The target is the type II secretion system protein GspF domain-containing protein.

Target sequence: MNLPDKQQRNARFWRKFLRLTRGRVPVLRTLEVVAGEENDAAFRAVISSIKEAMEQGTSMSQALRKYPSEFSASVIELVGMAEKSGAWDEILREIVDGLSEGTFE

Starting nanobody, numbered sequentially along its chain: EVQLVESGGGLVQPGGSLRLSCVGSGRTSSIIFMGWYRQAPGQEPEFLARIFRRGFAEYADSVKGRFTISRDLAKSTVYLQMDYLKPEDTAVYYCNAFLSPGGANAWGQGTQVTVSS

The two are predicted to dock like this:
């Protein structure tokens, strides 16, 4: 997968995540839904692994750190901030906008 | 590279106000948010406030209601309005920027704020 396709897939992932969070869907259910909709088998396995780690008590930001080729350091830190503050909608919007515009590149 | 330059520090009486400014230059398109920390002698650095590009702001509990962060995106500038200042607010105030995609931080050199009668 080349870089533009990976960037587009990552933007789609976070956009779905934002949409479900705005719908008040719990994070584990969100990951389950997004994994079920993911056509790329390798990325689907990454999402499932994150969900499994969180089921065992790992924070989402900590689970993402296992996949640095999929999630940039800045995105991971923003997720950590959302976990601490609870400001998921606001911070997810920053992530989605940055990935869509290429400013996180 | 992003460079940050603070200004607006100084001596002020208890109960007074100051407005700090921080101007960013360089690759400012990489800035995710800008904010302020402070450090008093012998103390750990303390987070005060940050503001994201979309205008979302977060504050430390210790300064909520007294400090206000704002920004001018066109000028890559962030401001910290500090009201009802107390002697305990005496510190060096640092501007900070959080950068994409590597998650690095840029820091200014700091500006001294002294609150005393």
């Amino acid at each position: 997968m080349n870089l533009p396709d990976k960037q587009q897939r990552n933007a789609r992932f976070w956009r779905k995540f934002l949409r479900l969070t705005r719908g008040r869907v719990p994070v584990l259910r969100t990951l389950e839904v997004v994994a079920g909709e993911e056509n790329d088998a390798a990325f689907r396995a990454v999402i499932s692994s994150i969900k499994e780690a969180m089921e065992q008590g790992t924070s989402m930001s900590q689970a993402l750190r296992k996949y640095p080729s999929e999630f940039s350091a800045s995105v991971i830190e923003l997720v950590g901030m959302a976990e601490k503050s609870g400001a998921w909608d606001e911070i997810l919007r920053e992530i989605v906008d940055g990935l869509s515009e290429g400013t996180f590149e | 590279e992003v460079q940050l330059v603070e200004s607006g520090g100084g001596l002020v009486q208890p109960g007074g106000s100051l407005r700090l400014s921080c101007v960013g230059s360089g690759r400012t398109s990489s800035i995710i948010f800008m904010g302020w920390y402070r450090q008093a002698p012998g103390q750990e650095p303390e987070f005060l406030a940050r503001i994201f590009r979309r205008g979302f702001a977060e504050y430390a509990d210790s300064v909520k209601g007294r400090f206000t962060i704002s920004r001018d995106l066109a000028k890559s500038t962030v401001y910290l309005q500090m009201d009802y200042l107390k002697p305990e607010d005496t510190a060096v105030y640092y501007c900070n920027a959080f950068l994409s995609p590597g998650g690095a931080n840029a820091w200014g050199q700091g500006t001294q704020v002294t609150v005393s009668s």

The structures and binding effects described here, however plausible, are computed predictions rather than measurements.

## Step 1: Phe98 and Asn105

The starting nanobody is the first reference. Its CDR3 takes two swaps, Phe98 to Leu and Asn105 to Glu. Phe98 rests against the target's Ser74, Glu77 and Leu78, while Asn105 has no steady partner.

The pair ranks worse and is dropped. Leu98 keeps only the Glu77 contact, and the new glutamate lies near that same acid. Charge repulsion may contribute, though the swaps are not separated here.

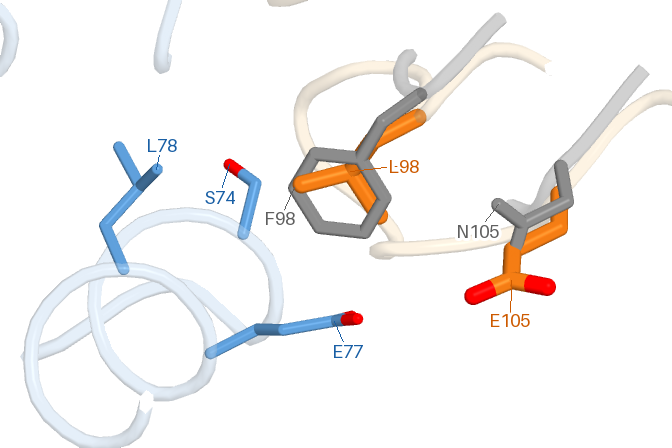
Phe98 to Leu and Asn105 to Glu, with old side chains gray, new ones orange, and target Ser74, Glu77 and Leu78 blue. Throughout, dashed lines are the polar contacts of just the one model drawn; the text counts only contacts that most of the models share.

## Step 2: Arg53

Arg53 to Trp replaces a CDR2 residue that grazes the target's Glu94 and Glu101.

The predicted loss is large, and no reliable binding pose emerges. A flexible, positive side chain probably suits these acids better than a bulky neutral ring.

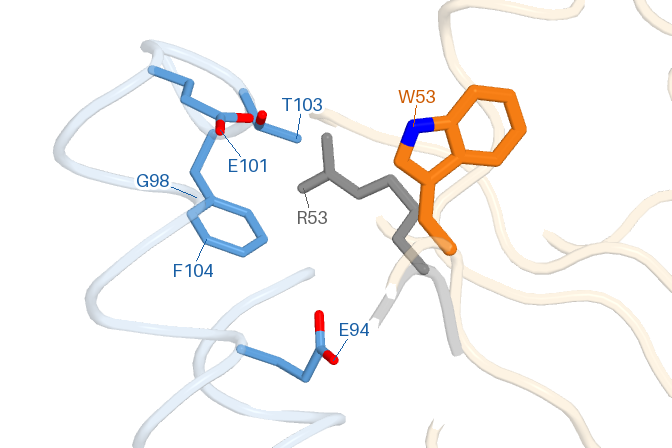
Arg53 to Trp near target Glu94, Glu101 and Phe104.

## Step 3: Arg50 and Ser100

Arg50 to Tyr accompanies Ser100 to Gly. Arg50 brushes the target's Met81; Ser100 hydrogen-bonds to the backbone of target Thr103 and lies against Phe104.

The variant scores far below the reference and cannot be placed with confidence. Glycine may loosen CDR3, but either swap could be responsible.

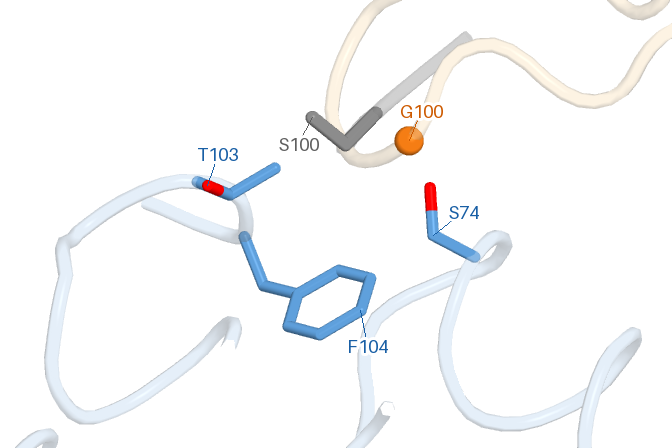
Ser100 to Gly with target Ser74, Thr103 and Phe104.

## Step 4: Arg54 and Gly103

The swaps are Arg54 to Thr and Gly103 to Ala. Arg54 lies along target Glu94 and the like-charged Arg93, forms a salt bridge with Asp97, and hydrogen-bonds to Glu94 through its backbone. Gly103 skims target Ala73 and Ser74.

This design ranks far worse, with no dependable pose. Threonine is short and neutral, so losing the salt bridge is a plausible cause.

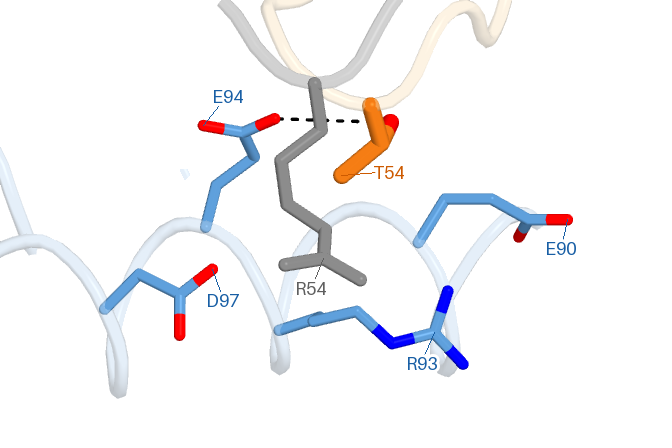
Arg54 to Thr beside target Arg93, Glu94 and Asp97.

## Step 5: Phe98

Phe98 to His alters the ring that meets target Ser74, Glu77 and Leu78.

The ranking is essentially unchanged, and the reference stays. His98 keeps only Glu77, while contacts appear elsewhere, including a salt bridge from binder Arg53 to target Glu101. Leucine gives up the same packing, which casts suspicion on the added glutamate in step 1.

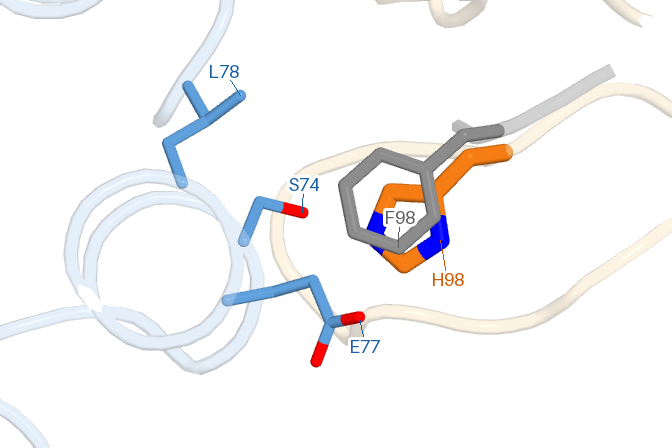
Phe98 to His with target Ser74, Glu77 and Leu78.

## Step 6: Phe56 and Ser100

Phe56 to Ile is paired with Ser100 to Tyr. Phe56 covers target Ala87 and Glu90, and Ser100 meets Thr103 and Phe104 in the target's tail.

A large predicted loss follows, leaving the pose uncertain. Tyrosine may be too big for its site, or isoleucine a poor substitute for the flat ring.

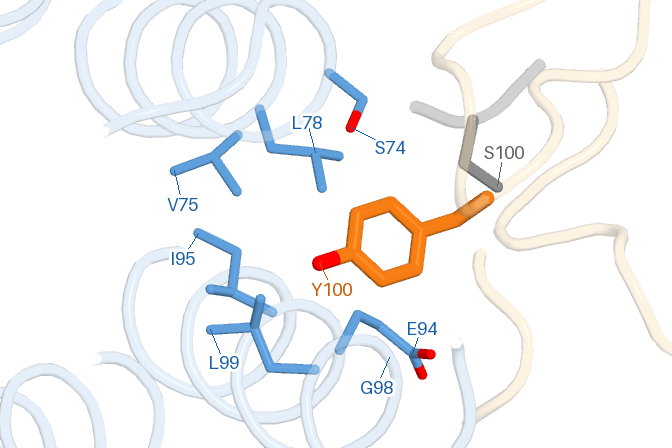
Ser100 to Tyr among target residues including Ser74, Leu78 and Ile95.

## Step 7: Arg53 and Leu99

Arg53 to Asp and Leu99 to Ala change two lightly engaged residues, the first near target Glu94 and Glu101, the second near Ser74.

Together they score far below the reference and yield no trustworthy pose. The target's glutamates would be expected to repel aspartate, although the alanine may also matter.

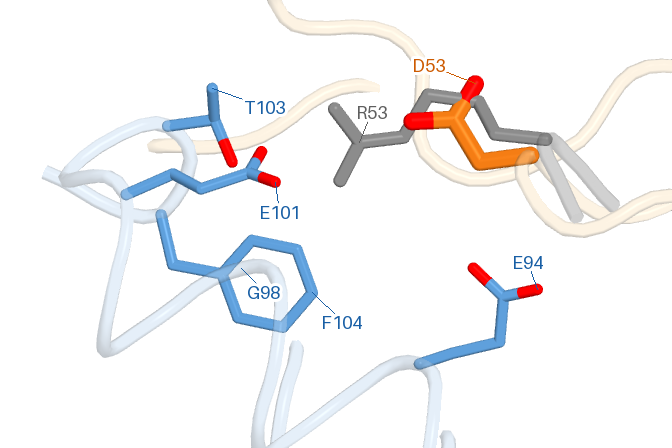
Arg53 to Asp, overlaid on the reference pose, near target Glu94 and Glu101.

## Step 8: Gly102

Gly102 to Asp adds a side chain where CDR3 only brushes target Ala73 and Ser74.

The result is a predicted gain, and this design becomes the reference. Asp102 itself remains marginal to the interface, but neighbouring Pro101 gains a backbone-to-backbone hydrogen bond with target Ala73. Replacing a flexible glycine may steady the loop in a shape that allows this bond.

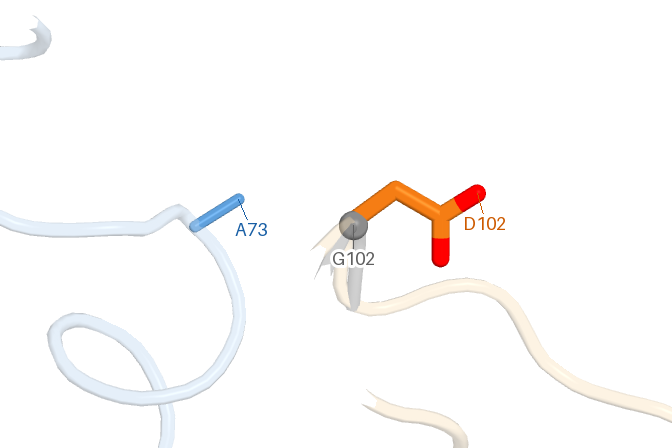
Gly102 to Asp beside target Ala73.

## Step 9: Phe33

In CDR1, Phe33 to Ser removes a ring that now sits against target Leu78 and Met81.

The variant ranks worse. Ser33 finds no lasting partner, probably because it is too small and polar to cover this hydrophobic patch.

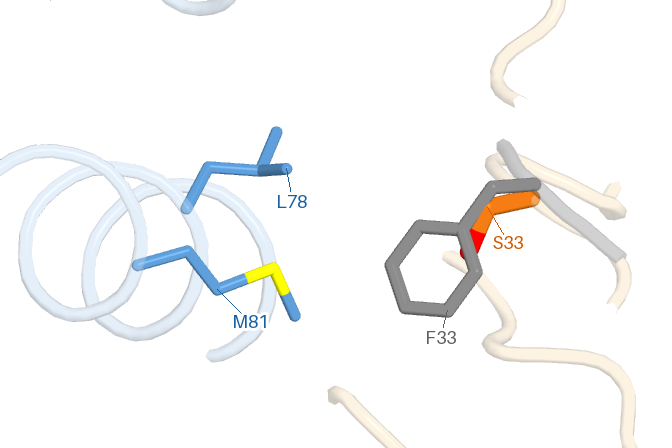
Phe33 to Ser with target Leu78 and Met81.

## Step 10: Arg54

Arg54 to Pro replaces the residue that engages target Arg93, Glu94 and Asp97.

Alone, this swap brings a large predicted loss and no convincing pose. Proline has neither a charge for the salt bridge nor a backbone NH to donate, and it may also distort CDR2.

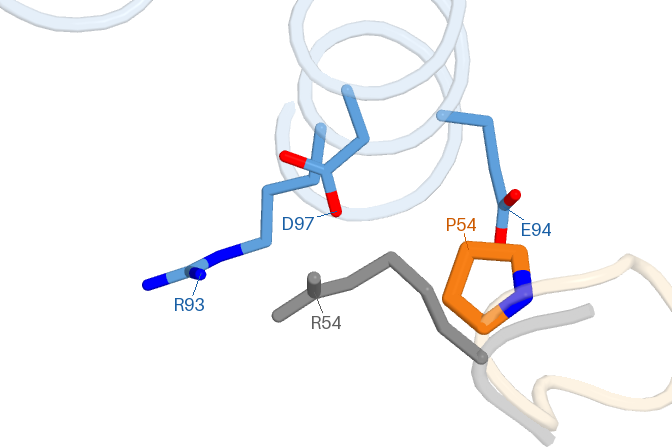
Arg54 to Pro, overlaid on the reference pose, with target Arg93, Glu94 and Asp97.

## Step 11: Arg53

Arg53 to Pro changes the adjacent arginine, which lightly touches target Glu94 and Glu101.

It scores below the reference. Pro53 grazes only Glu94, and binder Arg54 loses its packing against target Asp97. Removing a positive charge from this acidic region again appears costly.

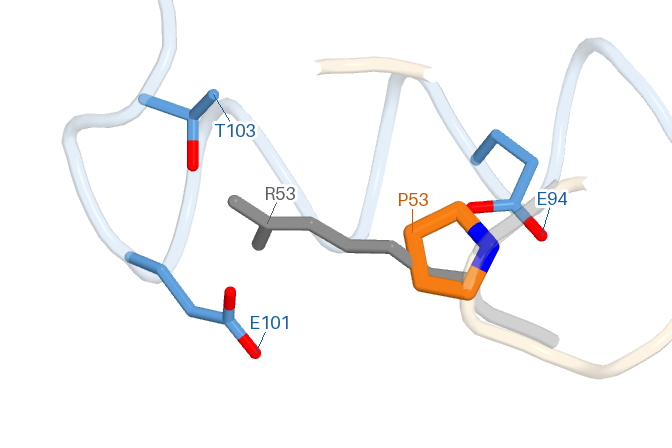
Arg53 to Pro near target Glu94, Glu101 and Thr103.

## Step 12: Ser100 and Gly103

Ser100 to Ala comes with Gly103 to Ala. The serine hydrogen-bonds to target Thr103 and contacts Phe104; the glycine just reaches target Ala73 and Ser74.

The design ranks better and becomes the reference, carrying both alanines along with Asp102. Ala100 trades the hydrogen bond for packing against target Thr103 and Phe104, Ala103 settles onto Ala73 and Ser74, and binder Pro101 also meets Phe104. Small methyl groups seem to improve the fit, though neither swap can take sole credit. Ala103 is tolerated here, which points to Thr54 as the likelier problem in step 4.

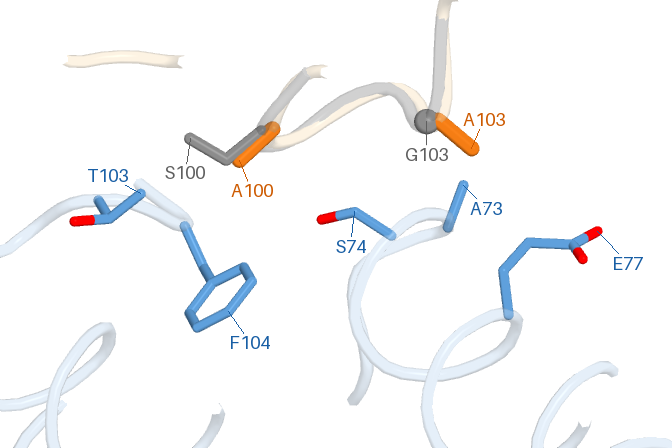
Ser100 to Ala and Gly103 to Ala with target Ala73, Ser74, Thr103 and Phe104.

## Step 13: Phe52 and Pro101

The swaps are Phe52 to Met and Pro101 to Gly. Phe52 leans on target Glu94; Pro101 makes backbone hydrogen bonds with target Ala73 and Ser74 and rests on Phe104.

The pair ranks far worse, with its placement unresolved. Both swaps exchange a ring for something flexible, and either may blur the binding surface.

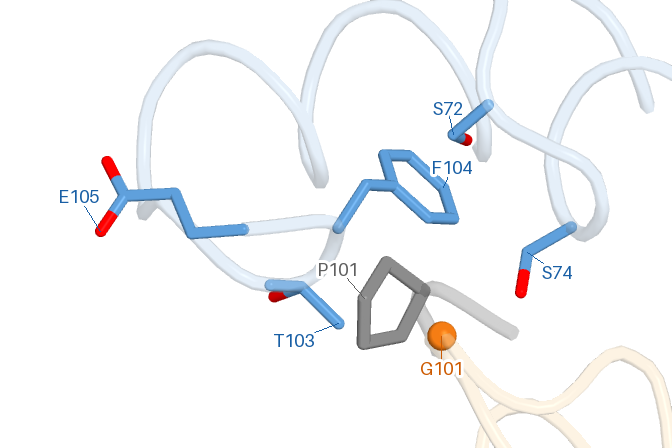
Pro101 to Gly near target Ser74, Thr103 and Phe104.

## Step 14: Glu58 and Asp102

Glu58 to Asn joins Asp102 to Trp. Glu58 hydrogen-bonds to target Ser85, and Asp102 skims target Ala73 and Ser74.

The predicted loss is large. Asn58 has no steady contact, and Trp102 only grazes Ala73. The cost may lie in the missing hydrogen bond, in a large ring left with little to pack against, or both.

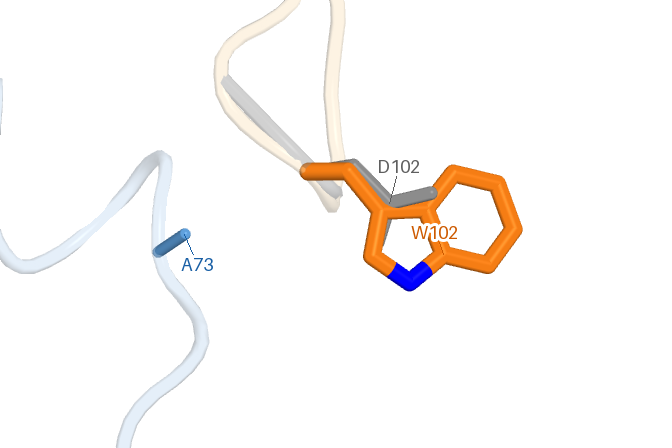
Asp102 to Trp beside target Ala73.

## Step 15: Pro101

Pro101 to Leu changes only the residue that bonds to target Ala73 and Ser74 and contacts Phe104.

This variant scores far below the reference. Leu101 loses those hydrogen bonds and retains only glancing contacts, although nearby binder residues form backbone bonds to target Ser74. Proline's rigidity probably holds the loop in register with the target backbone.

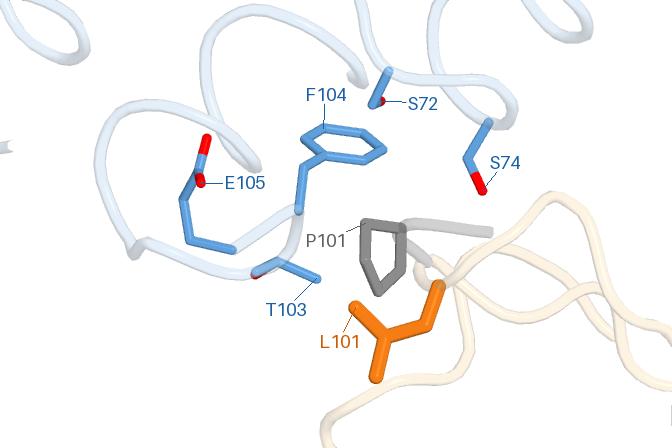
Pro101 to Leu with target Ser74, Phe104 and Glu105.

## Step 16: Phe52 and Asp102

Phe52 to Tyr is combined with Asp102 to Glu. Phe52 contacts target Glu94, while Asp102 sits at the edge of target Ala73 and Ser74.

The design scores about level with the reference, which is kept. Tyr52 adds target Ile91 to its Glu94 contact, and Glu102 brushes Ala73. Preserving the ring and the acid may explain the tolerance.

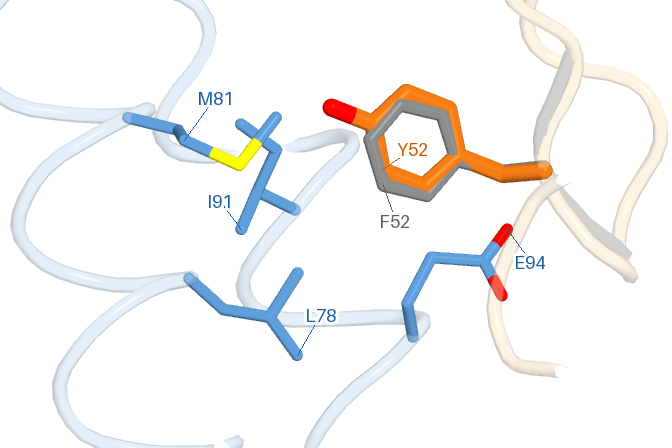
Phe52 to Tyr with target Leu78, Met81, Ile91 and Glu94.

## Step 17: Phe56 and Pro101

Phe56 to Arg and Pro101 to Glu affect separate sites: target Ala87 and Glu90 for the first, target Ala73, Ser74 and Phe104 for the second.

A large predicted loss results, without a reliable pose. Given step 15, removing proline may be enough, so the arginine's effect is unknown.

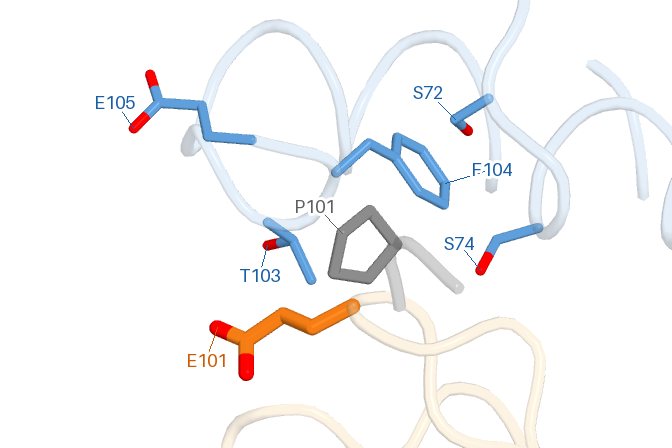
Pro101 to Glu near target Ser74, Phe104 and Glu105.

## Step 18: Leu99

Leu99 to Tyr enlarges a residue in light contact with target Ser74.

It ranks worse. Tyr99 and Ala103 gain backbone hydrogen bonds to Ser74, but Ala103 loses its packing there and binder Phe33 loses target Leu78. The larger ring may shift the nanobody enough to weaken its fit.

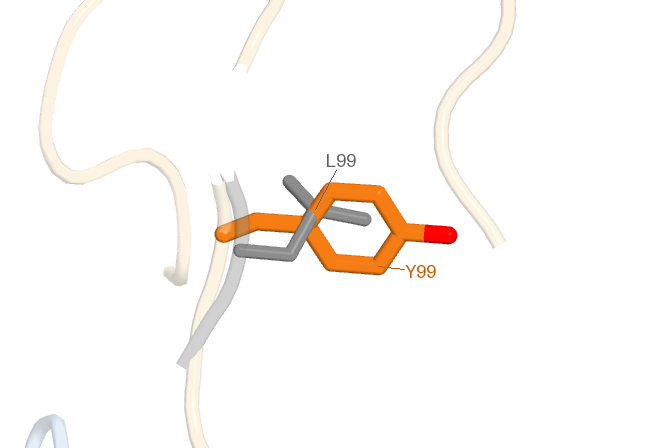
Leu99 to Tyr, with no target residue close enough to be drawn.

## The resulting design

The best design is that of step 12, carrying Ser100 to Ala, Gly102 to Asp and Gly103 to Ala. It ranks far better than the start, and its interface is predicted with confidence.

Final sequence: EVQLVESGGGLVQPGGSLRLSCVGSGRTSSIIFMGWYRQAPGQEPEFLARIFRRGFAEYADSVKGRFTISRDLAKSTVYLQMDYLKPEDTAVYYCNAFLAPDAANAWGQGTQVTVSS

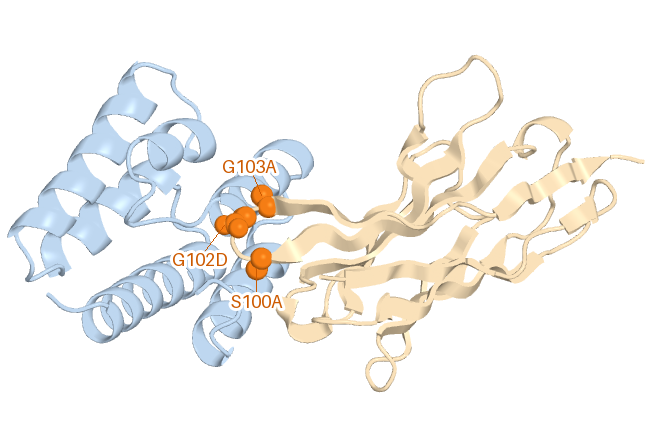
The final complex, with the target pale blue, the binder pale orange and the changed side chains as orange spheres.

## What the target wants

In CDR3, the predictions favor a compact, conformationally restrained loop. Pro101 pairs with the backbone of target Ala73 and Ser74, flanked by alanines at 100 and 103 that pack closely. Aspartate suits position 102, and glutamate appears tolerable.

In CDR2, they favor arginines at 53 and 54, forming salt bridges with target Glu101 and Asp97 respectively, and Glu58 as a hydrogen-bond partner for target Ser85. Aromatic rings supply much of the remaining contact: Phe33 on target Leu78 and Met81, Phe or Tyr at 52 on Glu94, and Phe56 on Ala87 and Glu90. Position 98 accepts Phe or His. Binder Ile32 rests on target Leu78 and Phe104 but is never varied.

The predictions argue against replacing Pro101 or either of those arginines, making position 33 small and polar, or putting tyrosine at 99. Bulky rings at 100 or 102 and an acid near target Glu77 also look unfavorable, though that evidence comes only from paired swaps.